Student: The target is a LIM zinc-binding domain-containing protein from Tylenchina: MHIPGNNPPLCDICSEPVDFTEPKVKIQKQIIHKECFKCIICDEQLEIGCCAMDHGLCRYFGPMWFCQVHMGLGSGEKYALMKQRMQEMRQK

The starting nanobody, numbered sequentially along its chain, is: QVQLQESGGGLVQAGGSLRLSCAASGYTLSRAATGWYRQAPGKEREFVAAIFWGGGTEYADSVKGRFTISRDNAKNTVYLQMNSLKPEDTAVYYCAAGSWRGFLPEYWGQGTQVTVSS

Predicted complex (target, then binder):
Amino acid sequence: MHIPGNNPPLCDICSEPVDFTEPKVKIQKQIIHKECFKCIICDEQLEIGCCAMDHGLCRYFGPMWFCQVHMGLGSGEKYALMKQRMQEMRQK
Amino acid sequence: QVQLQESGGGLVQAGGSLRLSCAASGYTLSRAATGWYRQAPGKEREFVAAIFWGGGTEYADSVKGRFTISRDNAKNTVYLQMNSLKPEDTAVYYCAAGSWRGFLPEYWGQGTQVTVSS
């Protein structure tokens, strides 16, 4: 029997489907591939309770998470590090 | 299957304006970073502009103040308004989209030619 409208949810980080067989994290109304739940600055794998978003940056860029080391930086420094990474990746 | 289709390119006199469009199918642009890149003959592809999930924008220094990126979520379409065009803006313009976490686009359109004559 076909079930209309049965689409998998989209990852709030990468915007790709999260298949029912894939590891996922559900946090703050987001659904995120476990592989995508990493610090935006250093790619450290994140765990619930040991990470944070930056509200201002999330409003600008969309959902993102920082590890315990980087979550303590001011928003300006977080932005500078993220911008540097974007520029380096674009030059590759 | 993800498809990005550019339109709006053409020939224009220096000082003129063009508006490029990028319509997406199979991919929701309002939940991703979408941008424009350009490539002139014999040169590396270069970043032009991007709009992020939250509506924030970034521009290459060479186009700041002249180009504006925007998004229409209902039409799943991103636009590049190009004003005060210069001959050095001549290039094939590519729409590109993907997760901003990767900092590089995952999906690309076929490109649209923009030619600016003096």

Tutor: All structures and binding changes here are computed predictions, unconfirmed by measurement.

Student: What does F52Y+W100I do?

Tutor: Predicted affinity rises, making this the incumbent. In CDR2, Tyr52 keeps phenylalanine's contacts with the target's Phe61 and Met86 and adds Tyr60. In CDR3, the smaller Ile100 holds Phe61 but gives up Ile40, Met64 and Met82. Either mutation could be responsible.

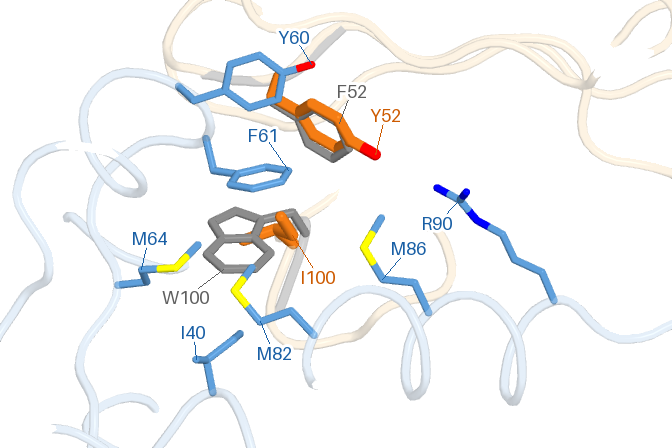
F52Y+W100I near target Tyr60, Phe61 and Met86, with old side chains gray, new ones orange and target residues blue. These views use one predicted model apiece and draw its polar contacts as dashes; the discussion ignores those that don't recur across predictions.

Student: What about G102F in CDR3?

Tutor: It ranks about the same, so the incumbent stays. Gly102 grazes the target's Met89, whereas Phe102 rests against Cys14. The binder's Tyr52 loses target Met86, which may offset that gain.

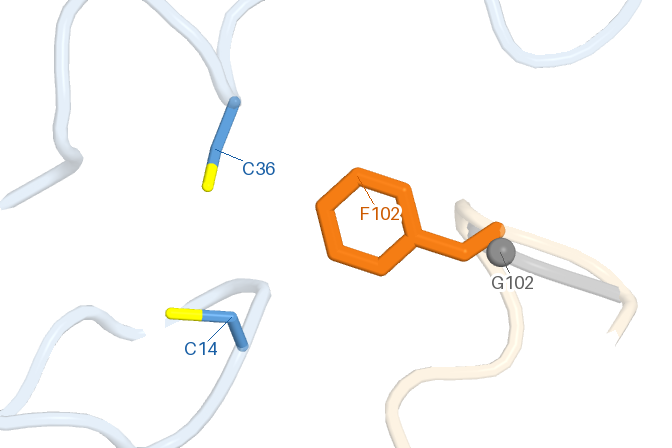
G102F with target Cys14 and Cys36.

Student: And Y27F in CDR1?

Tutor: Predicted affinity falls. Tyr27 hydrogen-bonds to the target's Cys14 backbone and lies against Ser15 and Glu16. Phenylalanine keeps only the Glu16 contact, and the binder's Ser99 loses its bond to target Ile13. The hydroxyl probably helps seat this edge.

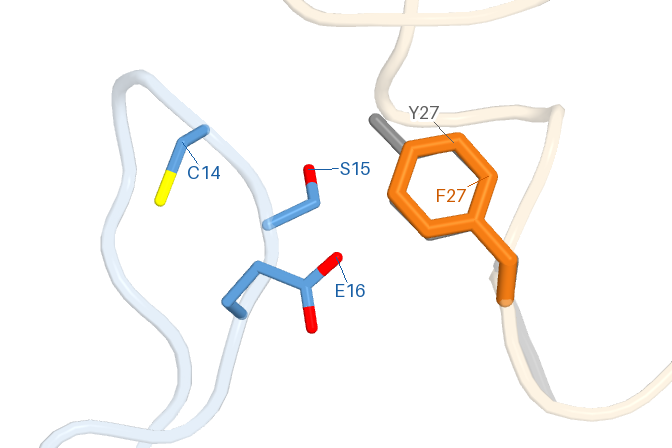
Y27F with target Cys14, Ser15 and Glu16.

Student: How does Y27K+Y107K fare?

Tutor: It ranks worse. Lys27 preserves the bond to target Cys14 but loses Ser15 and Glu16. In CDR3, Lys107 only brushes Glu16, to which Tyr107 hydrogen-bonds. Positive charge near this glutamate seems not to replace the tyrosines, though the two effects cannot be separated.

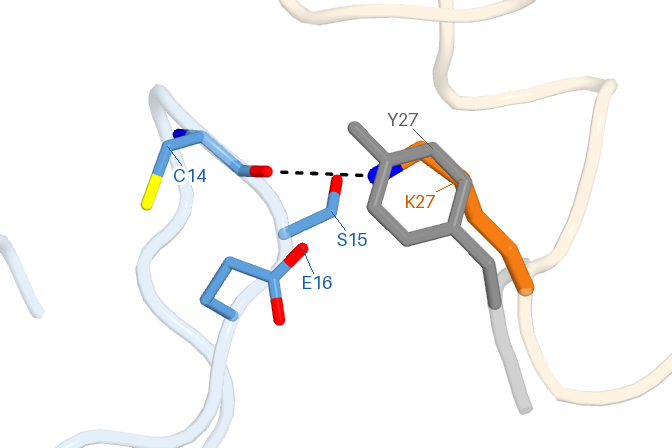
Y27K with target Cys14, Ser15 and Glu16.

Student: What happens with T28V?

Tutor: It is predicted to be harmless, but no gain, and is not kept. Threonine and valine alike hardly reach the target's Leu10, so this CDR1 position appears peripheral.

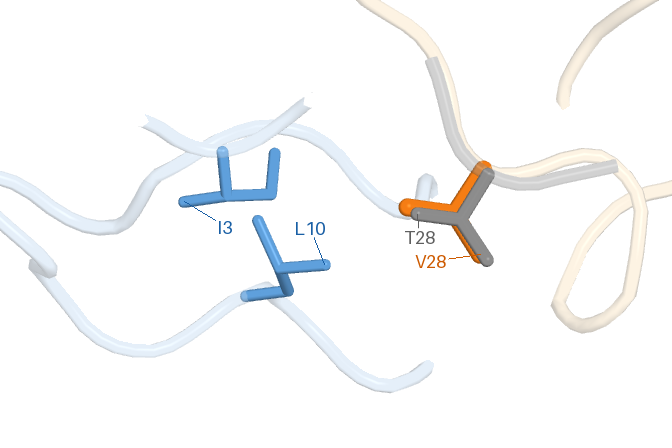
T28V with target Ile3 and Leu10.

Student: And G102F+L104W?

Tutor: This design is predicted to bind better and becomes the incumbent. In CDR3, Leu104 contacts the target's helical Met89, while the broader Trp104 covers Arg90 too. Phe102 only skims Cys14 and Met89. Since G102F alone is neutral, tryptophan is the likelier source, although the pair may cooperate.

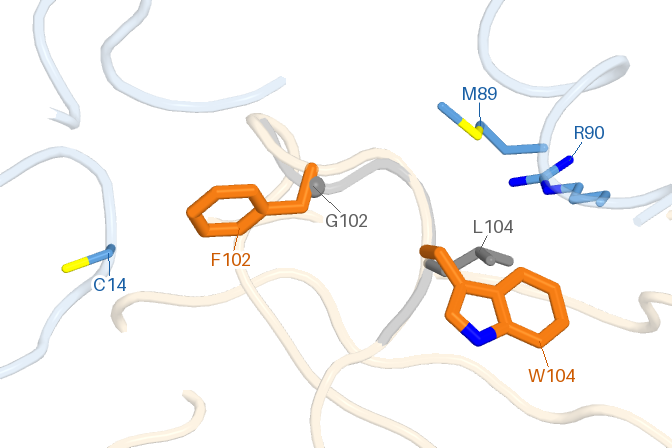
G102F+L104W with target Cys14, Met89 and Arg90.

Student: What does Y107G do?

Tutor: Predicted affinity falls sharply. Glycine removes the side chain that hydrogen-bonds to target Glu16, and may also loosen the base of CDR3. The complex cannot be modelled reliably, so the new contacts are unknown.

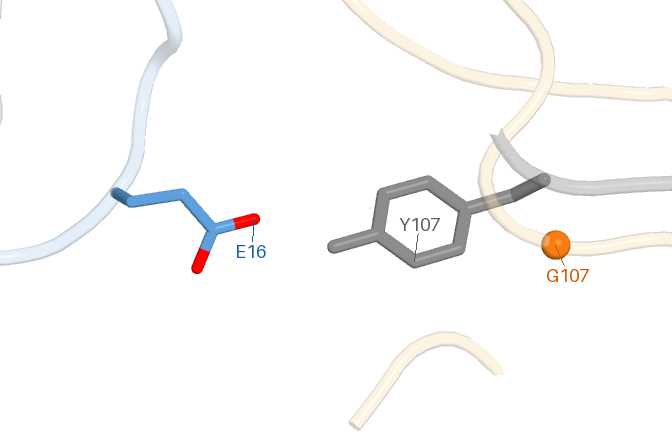
Y107G with target Glu16.

Student: What about reverting with Y52F?

Tutor: That is predicted to impair binding. Both rings touch the target's Tyr60, Phe61 and Met86, so their own contacts do not explain it. Elsewhere, the binder's Trp53 loses its backbone bond to Phe61, hinting that the hydroxyl helps position CDR2.

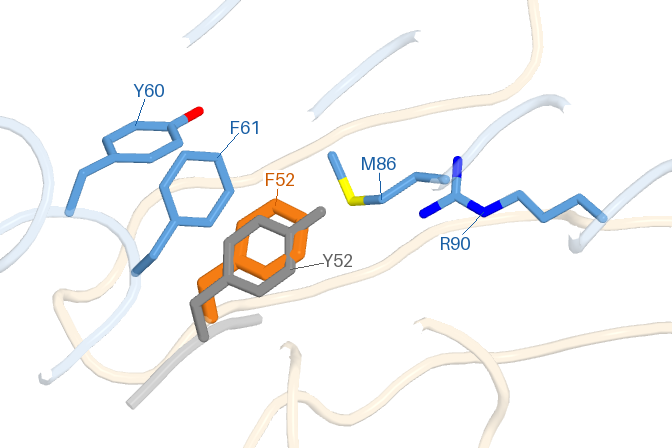
Y52F with target Tyr60, Phe61, Met86 and Arg90.

Student: And G56S in CDR2?

Tutor: It ranks worse. Gly56 makes a backbone-to-backbone hydrogen bond with target Tyr60, which serine merely leans against. The binder's Trp53 and Thr57 also lose bonds to Phe61 and Tyr60, respectively. The loop may need a backbone shape that glycine adopts most easily.

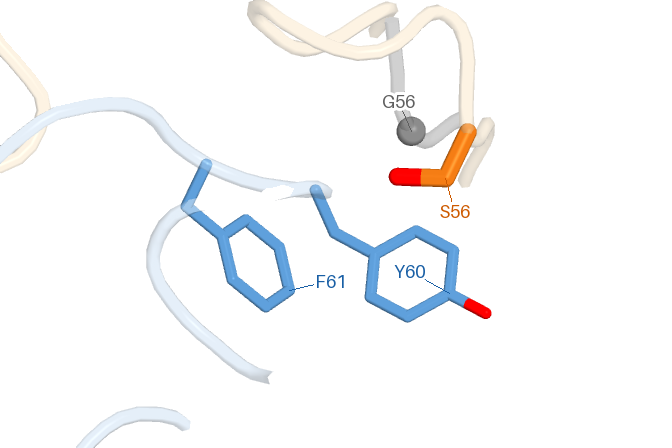
G56S with target Tyr60 and Phe61.

Student: How about R31M+S99T?

Tutor: It is predicted to bind far worse. In CDR1, Met31 retains target Leu10 and Ser15 but, being uncharged, loses arginine's salt bridge to Asp12. In CDR3, Thr99 keeps serine's bond to the Ile13 backbone and adds contact with that residue. CDR2 loses backbone bonds too. The missing salt bridge is a plausible cause, but neither mutation is tested alone.

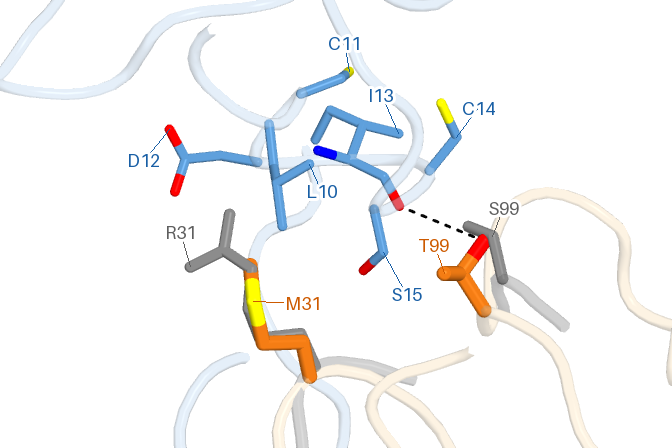
R31M+S99T with target Leu10, Asp12, Ile13, Cys14 and Ser15.

Student: What does G55V do?

Tutor: Predicted affinity rises substantially, giving a new incumbent. Gly55 scarcely meets the target's Arg59 and Tyr60. Val55 forms backbone hydrogen bonds with both and nestles against Arg59, while the binder's Gly54 gains a backbone bond to Phe61. Branched valine restricts the backbone, perhaps holding CDR2 in a shape that fits this helix end.

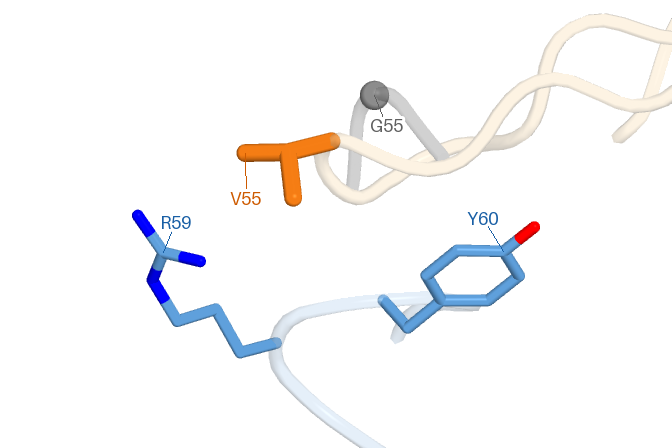
G55V with target Arg59 and Tyr60.

Student: And Y52H?

Tutor: It is predicted to be harmful. The smaller, more polar histidine keeps target Phe61 but loses Tyr60 and Met86, suggesting that this hydrophobic patch prefers a larger ring. The binder's Glu58 also loses its salt bridge to Lys83.

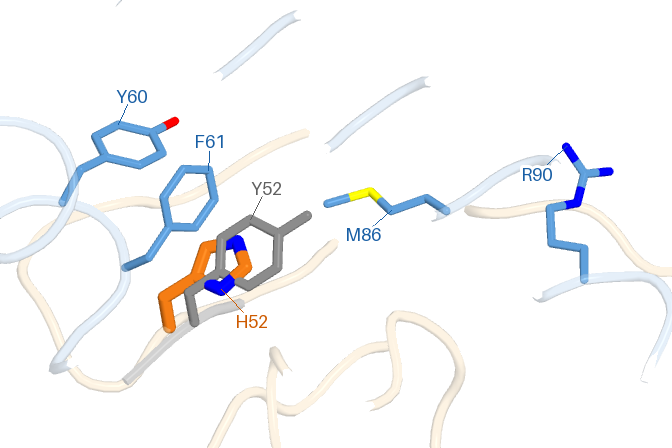
Y52H with target Tyr60, Phe61, Met86 and Arg90.

Student: What about Y52H+F103P?

Tutor: The pair ranks worse than the incumbent. His52 again touches only target Phe61. In CDR3, Phe103 spans Ile40, Met82, Arg85, Met86 and Met89. Proline keeps the last two and gains contact and a backbone bond with Arg90, but abandons the rest. Since Y52H is unfavorable alone, proline's share is unclear.

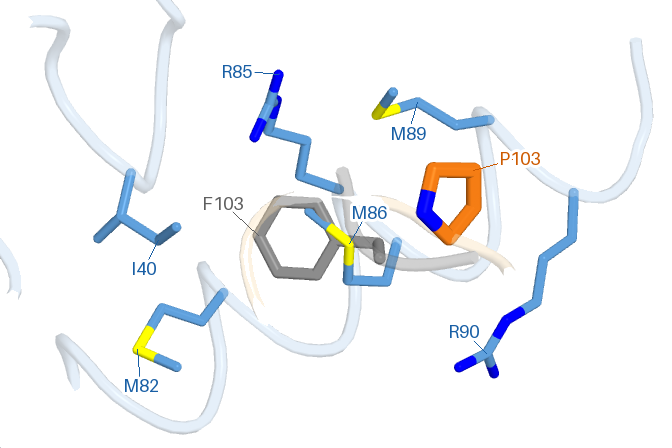
F103P with target Ile40, Met82, Arg85, Met86, Met89 and Arg90.

Student: How does W53H fare?

Tutor: Predicted affinity falls. Histidine preserves this CDR2 residue's backbone bond to target Phe61 and its contacts with Gly62 and Pro63, but no longer reaches Asp12. The binder's Arg31 also loses its bond to the Cys11 backbone. Tryptophan's larger ring seems to bridge the two target loops.

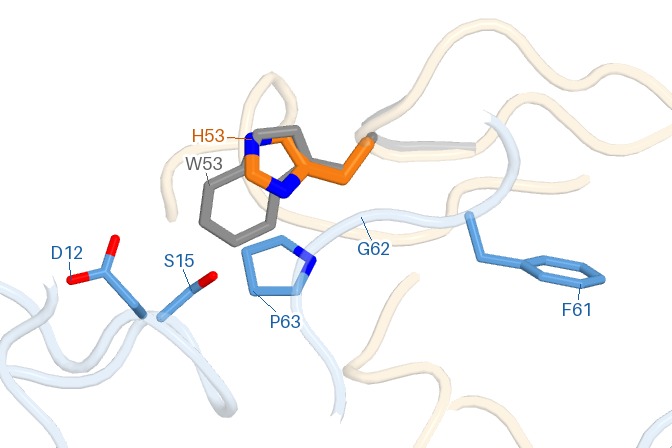
W53H with target Asp12, Phe61, Gly62 and Pro63.

Student: And F103Y?

Tutor: It is predicted to improve binding and becomes the incumbent. The ring loses target Met89 but stays against Ile40, Met82, Arg85 and Met86, and now hydrogen-bonds to the Ile40 backbone. The added hydroxyl probably gives a polar anchor to an already good hydrophobic fit.

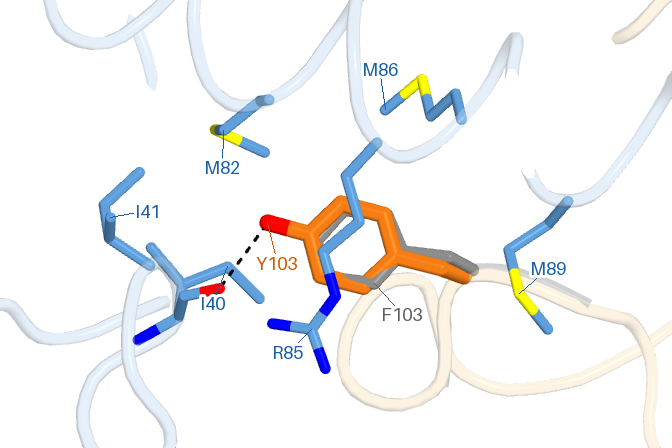
F103Y with target Ile40, Met82, Arg85, Met86 and Met89.

Student: What does G56I do?

Tutor: It ranks far worse. Like serine, isoleucine trades the backbone bond with target Tyr60 for simple contact. Despite some gains elsewhere, CDR1 loses contacts with Leu10, Cys11 and Glu16, suggesting that bulk here shifts the binder.

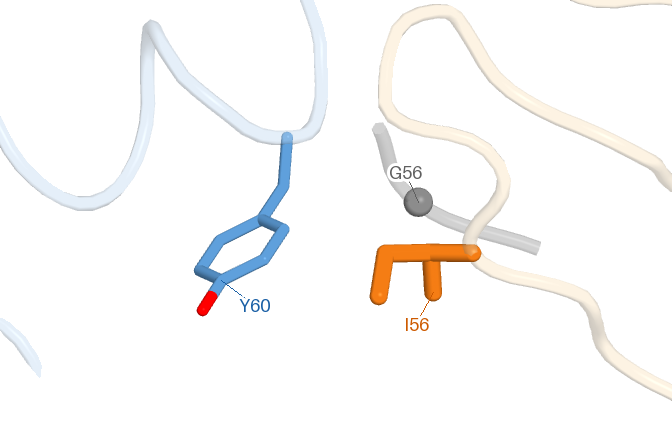
G56I with target Tyr60.

Student: Which design is best overall?

Tutor: The one carrying F52Y+G55V+W100I+G102F+F103Y+L104W, which ranks far better than the start and has a confidently modelled interface: QVQLQESGGGLVQAGGSLRLSCAASGYTLSRAATGWYRQAPGKEREFVAAIYWGVGTEYADSVKGRFTISRDNAKNTVYLQMNSLKPEDTAVYYCAAGSIRFYWPEYWGQGTQVTVSS

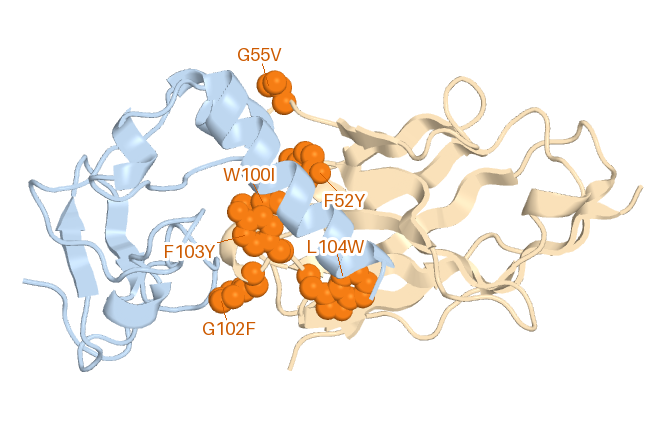
The final complex, with the target pale blue, the binder pale orange and side chains that differ from the start as orange spheres.

Student: So what does this target want from a binder?

Tutor: The predictions favor a CDR2 that hydrogen-bonds to the target's backbone from Arg59 to Phe61, with valine at binder position 55 and glycine at 56. Beside them, they favor large aromatics: Tyr52 against target Tyr60 and Phe61, and Trp53 reaching from Pro63 to Asp12.

In CDR3, they favor Tyr103 between target Ile40 and the helix bearing Met86, and probably Trp104 over Met89 and Arg90. Ile100 and Phe102 are carried along without separate evidence of benefit.

At the target's acidic loop, they favor keeping the binder's Tyr27 and Tyr107 beside Glu16, and probably Arg31 paired with Asp12. They disfavor shrinking the rings at binder positions 52 and 53, removing the hydroxyl at 27 or 52, stripping the side chain from 107, or adding one at 56.